# Tuning an antibody Fv against Arabidopsis At4g17700

Our target is the uncharacterized protein At4g17700 from Arabidopsis thaliana.

Target sequence: MEEYEFLVRVREAGGFDIEHLMDTKPSSCVIGCREFDNNDDYNAHIVLFARMGIHKYNMIQGTNLQLSCVEKYNYRSPRVYSAFYITLIAKDPDACNSLVTFQTRVVEEGFNMTKLSCNIARPKPGPQENAALPRHSVDLEPVDVFYKGSLPEWPPEDAFNDNI

Starting Fv, numbered sequentially along each chain: VH: EVQLVESGGGVVQPGRSLRLSCSASGFTFSDYAMSWVRQAPGKGLEWVAYISYDGSNTYYPDSVKGRFTISRDNSKNTLFLQMDSLRPEDTGVYFCAREWDYEYFDYWGQGTPVTVSS VL: DIQMTQSPSSLSASVGDRVTITCRASQDISNYLTWYQQTPGKAPKLLIYDASNLQTGVPSRFSGSGSGTDYTFTISSLQPEDIATYYCQQYYNLPYTFGQGTKLQIT

The two are predicted to dock like this:
């Protein structure tokens, strides 16, 4: 399968639920699927991105969703950026602590996390949701406008080195 | 700052060849995919070639497939477009563009004019 | 190939006016759409990606919206420097394809 043909299939699936496509992935395509594991050194990075997505959604929608856990993430790491498609469970204190499956896409540009952007932050659309939000229902700005603090201390660089 | 400077355009007769160059600076060239996009006089934009960051993947629309060849020299930060069997409909301004790996073009050069006429 | 149809092909407006340009794709492109500005004699400049996300450094008077096959580009208050031709482009699939352009002039 040509690399661009695989990417179209990933786009058709929305980027978050792509495990069924991975058997057809070309070797040149830098995409991975991960179940979330608290013991993985990379997991602090993923939790930070999950919180950034929830905070951006809360600021725009006037909600108070809180991160309960991360379920899984997919990453795409071509040489100049890494994109993370994170599926997580959020809790809504204002709706009797109800749980919602939530999706966020965070892009890391450049070397050493110089720019982060959150392009998707939404409750997962589909039959399990009371009100499905479109992919772009939240008007997202690049995270470098939203988040300007130092990142947490990271694992050694080789733990993140999908670009070498 | 990102800079892309095209060169090698000119006036040629139909059936002849021309080689365009694009000199890149202000970013790590070998990390980005690149494309060529052309614009006929007074007309819109048409994508004509793509090359992956390492040169291993190239793509073309049917209008130029088999006649145009995109290439790159990462040691010289240079993108190329070899245009063979040129036709009058290939006349236009040719832009090189940086892209986000099969995504949109975030930086463009100023373009180099190509005229194919007898 | 995915065909992109822009409307109108040209328009004139006064400084301060709200300007709206539409772009229709021949199939669902799932917000894989950019808007470019090309001032006369210059290269295109990226304004909006993913249908609605403003590129860094682009003034907030520019916005994009839409989904599926129908997309809209808006200038909330037209400025003299906004004289240009505007193009939409889909990047859902190859070949990348552009709308035919909309020439914007100030009266």
């Amino acid at each position: 399968m040509e690399e661009y043909e695989f990417l179209v299939r990933v786009r058709e699936a929305g980027g978050f639920d792509i495990e069924h496509l991975m058997d057809t992935k070309p070797s040149s395509c830098v995409i991975g699927c991960r179940e979330f594991d608290n013991n993985d050194d990379y997991n602090a990075h993923i939790v930070l991105f999950a919180r950034m997505g929830i905070h951006k959604y809360n600021m725009i929608q006037g909600t108070n969703l809180q991160l309960s856990c991360v379920e899984k993430y997919n990453y795409r790491s071509p040489r100049v950026y890494s994109a993370f498609y994170i599926t997580l469970i959020a809790k809504d204190p204002d709706a009797c602590n109800s749980l919602v499956t939530f999706q966020t896409r965070v892009v890391e540009e450049g070397f050493n996390m110089t720019k982060l952007s959150c392009n998707i932050a939404r409750p997962k659309p589909g039959p399990q949701e009371n009100a499905a939000l479109p992919r772009h229902s939240v008007d997202l700005e690049p995270v470098d406008v939203f988040y300007k603090g130092s990142l947490p201390e990271w694992p050694p660089e080789d733990a993140f080195n999908d670009n070498i | 700052e990102v800079q892309l400077v095209e060169s090698g355009g000119g006036v040629v007769q139909p059936g002849r060849s021309l080689r365009l160059s694009c000199s890149a600076s202000g970013f790590t060239f070998s990390d980005y995919a690149m494309s060529w996009v052309r614009q006929a006089p007074g007309k819109g934009l048409e994508w004509v070639a793509y090359i992956s960051y390492d040169g291993s993947n190239t793509y073309y629309p049917d209008s130029v497939k088999g006649r145009f060849t995109i290439s790159r020299d990462n040691s010289k930060n240079t993108l190329f477009l070899q245009m063979d069997s040129l036709r009058p409909e290939d006349t236009g301004v040719y832009f090189c563009a940086r892209e986000w790996d099969y995504e949109y073009f975030d930086y463009w050069g100023q373009g180099t004019p190509v005229t194919v006429s007898s | 190939d995915i065909q992109m149809t822009q409307s109108p092909s040209s328009l004139s407006a006064s400084v301060g006016d709200r300007v709206t340009i539409t772009c229709r794709a021949s199939q669902d492109i799932s917000n894989y759409l950019t808007w470019y500005q090309q001032t006369p004699g210059k290269a295109p400049k990226l304004l909006i990606y993913d249908a609605s996300n403003l590129q860094t450094g682009v003034p907030s008077r520019f916005s994009g919206s839409g989904s599926g096959t129908d997309y809209t580009f808006t200038i909330s208050s037209l400025q003299p420097e906004d004289i240009a031709t505007y193009y939409c482009q889909q990047y859902y699939n190859l070949p990348y394809t552009f709308g035919q352009g909309t020439k914007l002039q100030i009266t």

Every structure and outcome here comes from a computer prediction, and none from a measurement.

## Round 1: VH Y59R

We begin in CDR-H2, where VH Y59 hydrogen-bonds to target E2 and rests against Y4. With arginine there, predicted affinity falls, so the starting design remains our reference, the best so far. The model finds no reliable placement for this variant, but I suspect the ring's fit matters more than a positive charge near target E2.

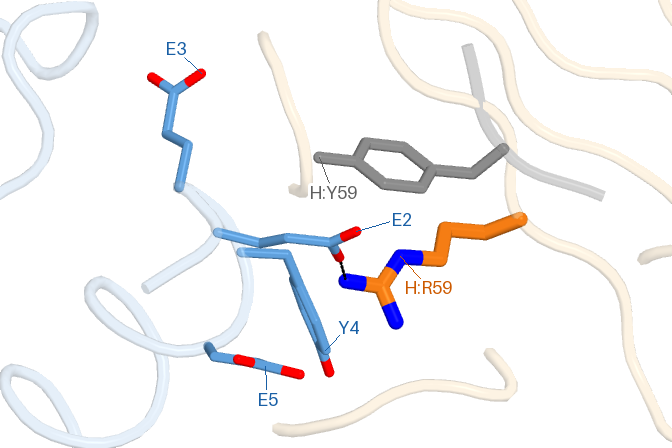
VH Y59R near target E2, E3, Y4 and E5, with the old side chain gray, the new one orange and target residues blue. Each close-up shows one of several predicted models, with close polar atoms joined by dashes; the text goes by what most predictions agree on, which may be fewer bonds.

## Round 2: VL Y91G and Y96W

In CDR-L3, VL Y91 bonds to target R11 through its backbone, while VL Y96 has no lasting contact. The pair scores about level with the reference, and we leave it behind. The pose shifts, yet glycine keeps the bond, which needs no side chain, and tryptophan finds no steady partner.

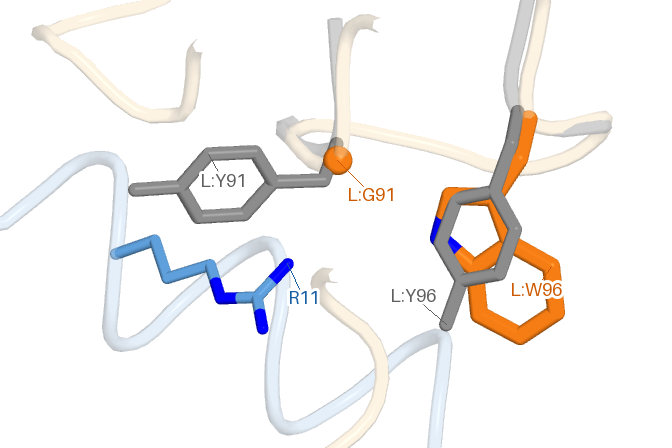
VL Y91G and Y96W with target R11.

## Round 3: VL N53W

VL N53, in CDR-L2, only grazes target N119. Tryptophan leaves predicted affinity about the same, and the reference stands. In a shifted pose, the ring lies against target S117, N119, P155 and F160. Notice that extra contact need not improve a design.

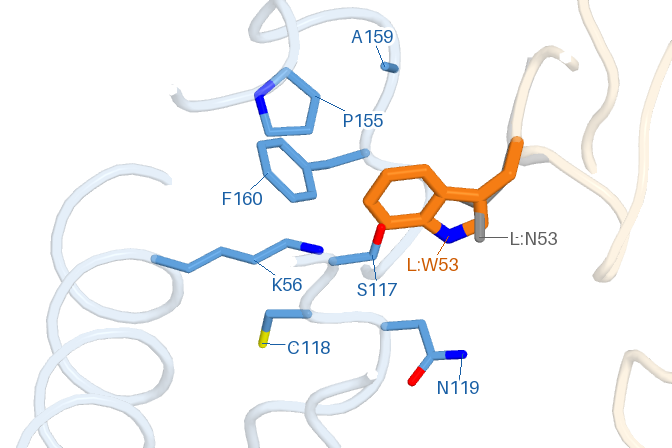
VL N53W near target S117, N119, P155 and F160, with the old binder overlaid on the new pose.

## Round 4: VH A33G and Y53W

VH A33, in CDR-H1, makes no regular contact, and VH Y53, in CDR-H2, leans on target R79. This pair scores slightly above the reference and takes its place. Tryptophan still meets target R79, while VH D101 gains target Y81 and VH E103 switches its salt bridge from target R76 to R135. A broader ring may suit arginine's flat guanidinium group, but the glycine could contribute too.

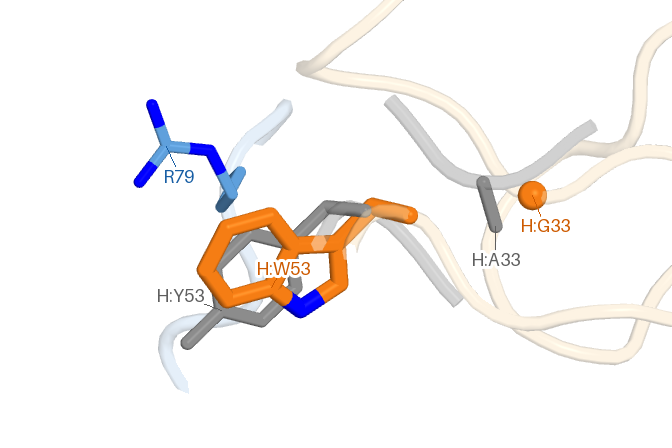
VH Y53W and A33G with target R79.

## Round 5: VH G33A, W53Y and Y59W

Now we undo round 4 and enlarge VH Y59, which lies against target E2 and Y4. We expect a far weaker binder and keep the reference. There is no trustworthy pose to inspect. The reversals should cost little, which points to position 59: apparently neither tryptophan nor arginine fits as tyrosine does.

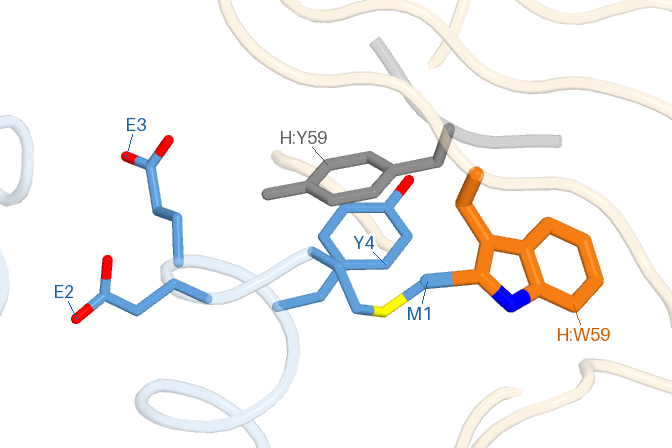
VH Y59W beside target M1, E2, E3 and Y4.

## Round 6: VH G33A and W53Y, VL L94W

The same reversals accompany a change at VL L94, a CDR-L3 neighbor of target Y4. Predicted affinity falls, so none is kept. Again the pose is uncertain. Tryptophan may crowd target Y4, though the reversals probably share in the loss.

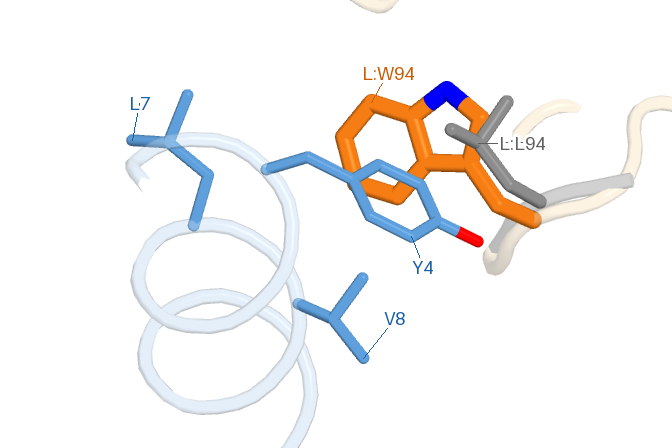
VL L94W near target Y4, L7 and V8, with the old binder overlaid on the new pose.

## Round 7: VH G33S, W53Y and E99D

Of these residues, only VH W53 consistently touches the target, at R79. The variant scores about the same as the reference, which stays. Tyrosine keeps that contact, the serine and the CDR-H3 aspartate find no stable partners, and VH E103 gains a salt bridge to target R11. In this combination, tryptophan seems dispensable.

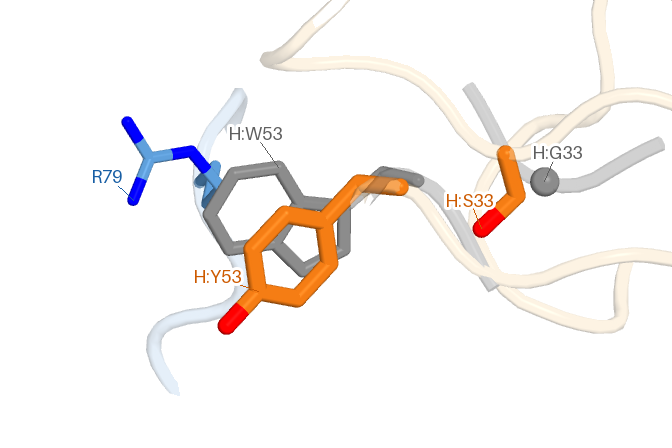
VH W53Y and G33S with target R79.

## Round 8: VH G33A and W53Y, VL Y32W

Here we reverse round 4 and replace VL Y32, which sits in CDR-L1 against target R11 and R135. Predicted affinity probably falls, and we retain the reference. The new tryptophan contacts target R11 but no longer R135. That might matter, although the reversals alone could explain the result.

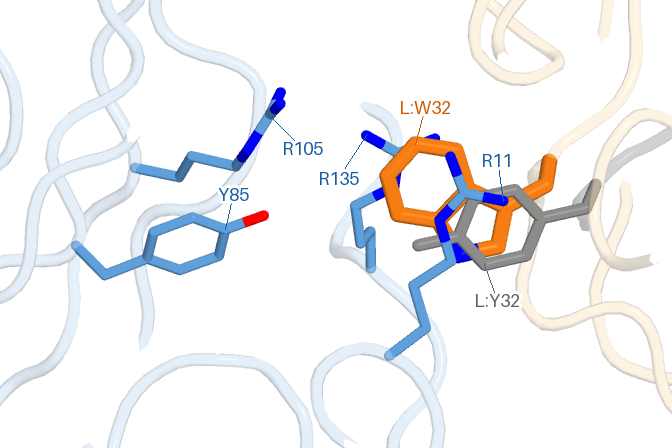
VL Y32W among target R11, Y85, R105 and R135.

## Round 9: VH S52R and P61A, VL N31D

Neither VH S52 in CDR-H2 nor framework VH P61 steadily engages the target, and VL N31 just brushes target P134, R135 and H136. Predicted affinity hardly moves, so the reference holds. Arginine forms a salt bridge with target E3 and bonds to the S28 backbone, while aspartate hydrogen-bonds to target R135. VH D101 lets go of target Y81, so gains and losses may cancel.

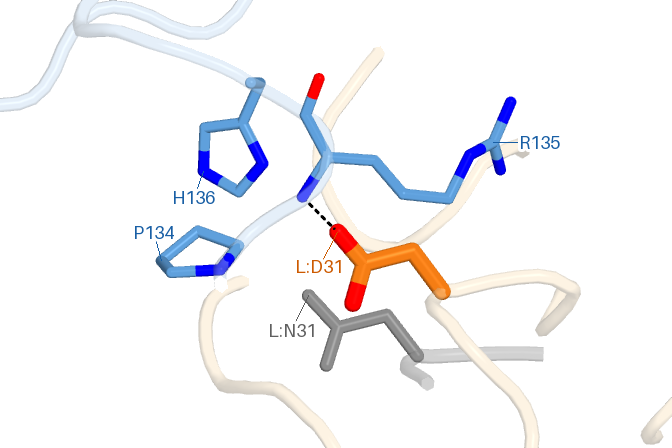
VL N31D beside target P134, R135 and H136.

## Round 10: VH S52K and W100R

VH S52 still lacks a partner, while VH W100, in CDR-H3, lies against target V80, Y81 and E109. This variant is expected to be a stronger binder and becomes the reference.

The pose shifts, and lysine forms a salt bridge with target E3. Arginine forms one with target E109 while preserving contact with V80 and Y81. Long, positive side chains plausibly suit these sites because they both pack and pair with acids, but we cannot divide the credit.

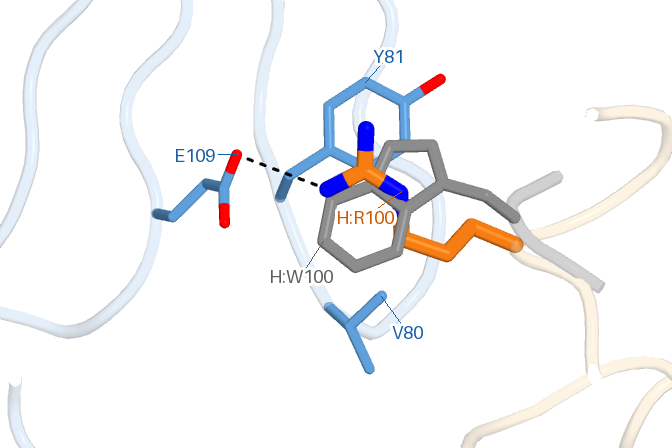
VH W100R near target V80, Y81 and E109, with the old binder overlaid on the new pose.

## Round 11: VH E103W

Further along CDR-H3, VH E103 makes a salt bridge with target R76 and hydrogen-bonds to Y81. The tryptophan variant scores far below the reference and is dropped. Its ring settles against target L7 and R11, the pose moves, and VH R100 loses target V80 and Y81. The carboxylate likely helps anchor this loop, a job the bulky, neutral ring cannot do.

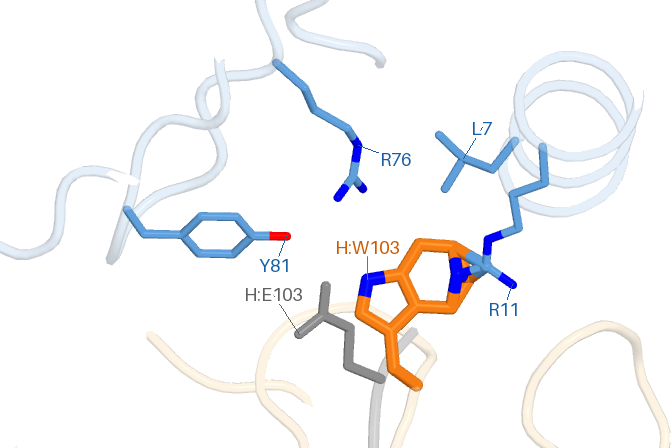
VH E103W with target L7, R11, R76 and Y81.

## Round 12: VL S30Y and N31S

Neither CDR-L1 residue has a persistent contact in the reference. With both changed, predicted affinity rises slightly, and we carry them forward. In an adjusted pose, tyrosine reaches target E12, and serine skims target P134 and R135. The longer reach at position 30 may help, though this round doesn't isolate it.

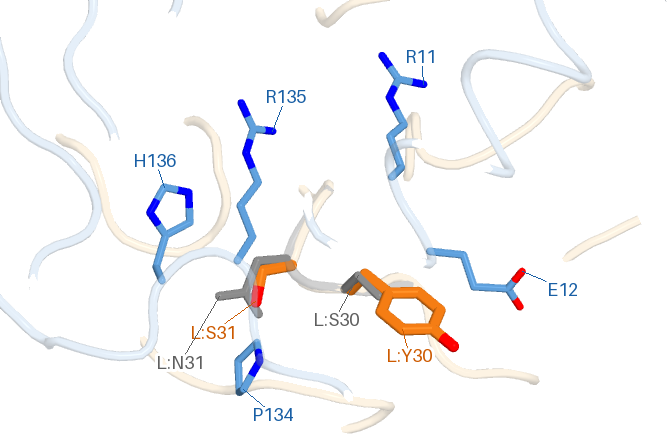
VL S30Y and N31S near target R11, E12, P134, R135 and H136, with the old binder overlaid on the new pose.

## Round 13: VH W53Y, VL Y30S

VH W53 rests on target R79, and VL Y30 on target E12. Restoring both starting residues is expected to give a weaker binder, so the reference stays. Tyrosine still meets target R79, but serine loses E12 and only skirts A132 and R135. That fits a role for reach at VL 30, although either change could be responsible.

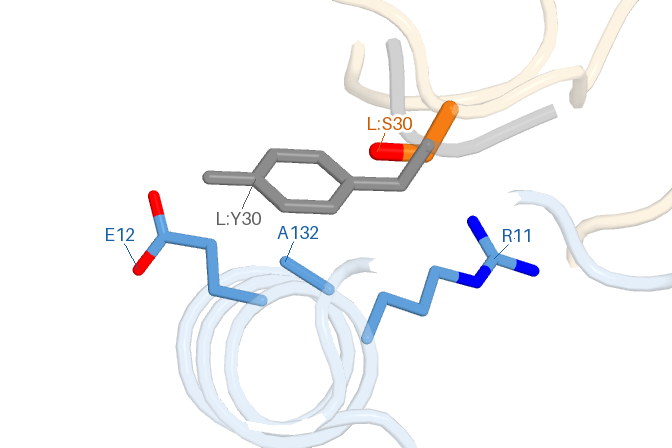
VL Y30S with target R11, E12 and A132.

## Round 14: VL Y30R

This time VL Y30, against target E12, changes alone. Predicted affinity is essentially unchanged, and we keep tyrosine. Arginine also lies along target E12, and hydrogen-bonds to the backbone there and at L133. So the position seems not to require a ring.

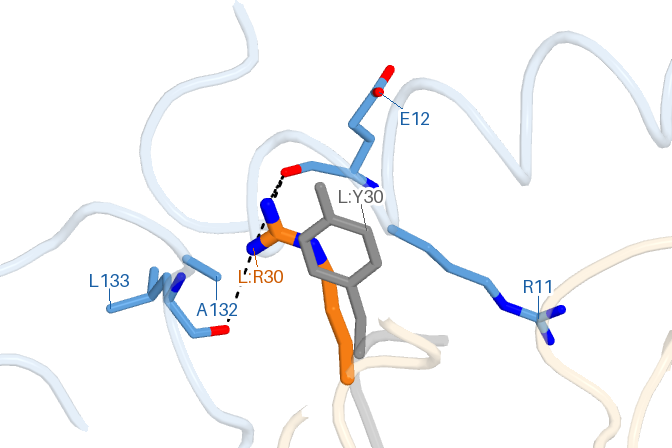
VL Y30R with target R11, E12, A132 and L133.

## Round 15: VH D31F, D101N and Y102M

VH D31 and D101 form salt bridges with target R79 and R76 respectively, though VH D101 also sits near the like-charged target E3. VH Y102 nestles against target E3, Y4 and L7. The variant scores below the reference and is set aside.

Both salt bridges vanish, although phenylalanine still touches target R79 and asparagine keeps a backbone bond to R76. Methionine retains target Y4 but loses E3 and L7. Lost charge pairing and packing probably outweigh any relief from repulsion, but we can't blame one change.

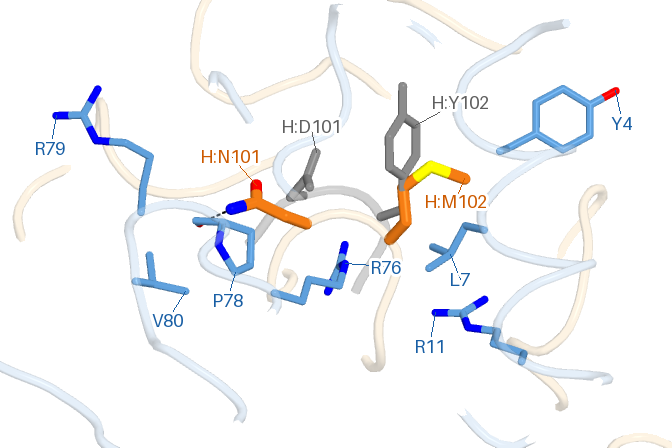
VH D101N and Y102M with target Y4, L7, R11, R76, P78, R79 and V80.

## The resulting design

Our best design comes from round 12, carrying VH A33G, S52K, Y53W and W100R with VL S30Y and N31S. It is expected to be a far stronger binder than the start, with moderate confidence in its modelled interface.

Final sequence: VH: EVQLVESGGGVVQPGRSLRLSCSASGFTFSDYGMSWVRQAPGKGLEWVAYIKWDGSNTYYPDSVKGRFTISRDNSKNTLFLQMDSLRPEDTGVYFCARERDYEYFDYWGQGTPVTVSS VL: DIQMTQSPSSLSASVGDRVTITCRASQDIYSYLTWYQQTPGKAPKLLIYDASNLQTGVPSRFSGSGSGTDYTFTISSLQPEDIATYYCQQYYNLPYTFGQGTKLQIT

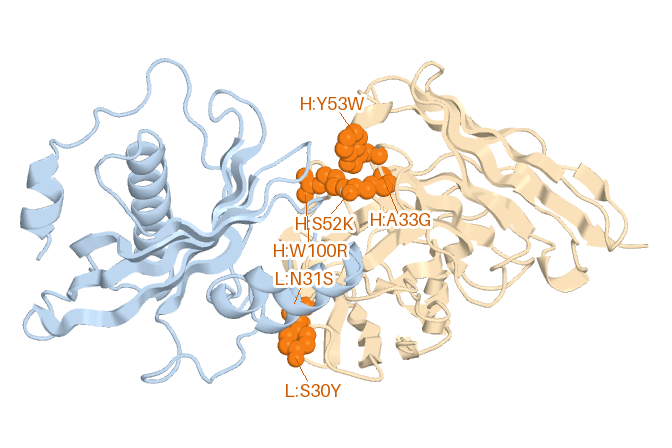
The whole final complex, with the target pale blue, the binder pale orange and side chains that differ from the start as orange spheres.

## What this target wants

So what should you take home? The predictions favor charges matched locally: acids at VH 31, 101 and 103 facing target R79 and R76, and long basic side chains at VH 52 and 100 facing target E3 and E109. The evidence for those bases comes from lysine and arginine together.

Around target Y4, they favor keeping VH Y59, VH Y102 and VL L94. They also lean toward an aromatic ring at VH 53 against target R79, and tyrosine or arginine at VL 30 to reach target E12. VL Y32 and backbone bonds from CDR-L3 and CDR-H3 hold target R11.

Above all, the predictions argue against tryptophan at VH 103, and against arginine or tryptophan at VH 59. Be wary, too, of enlarging VL L94 or removing the VH aspartates, though those changes come bundled with others. Bulk alone is no dependable route to higher predicted affinity here.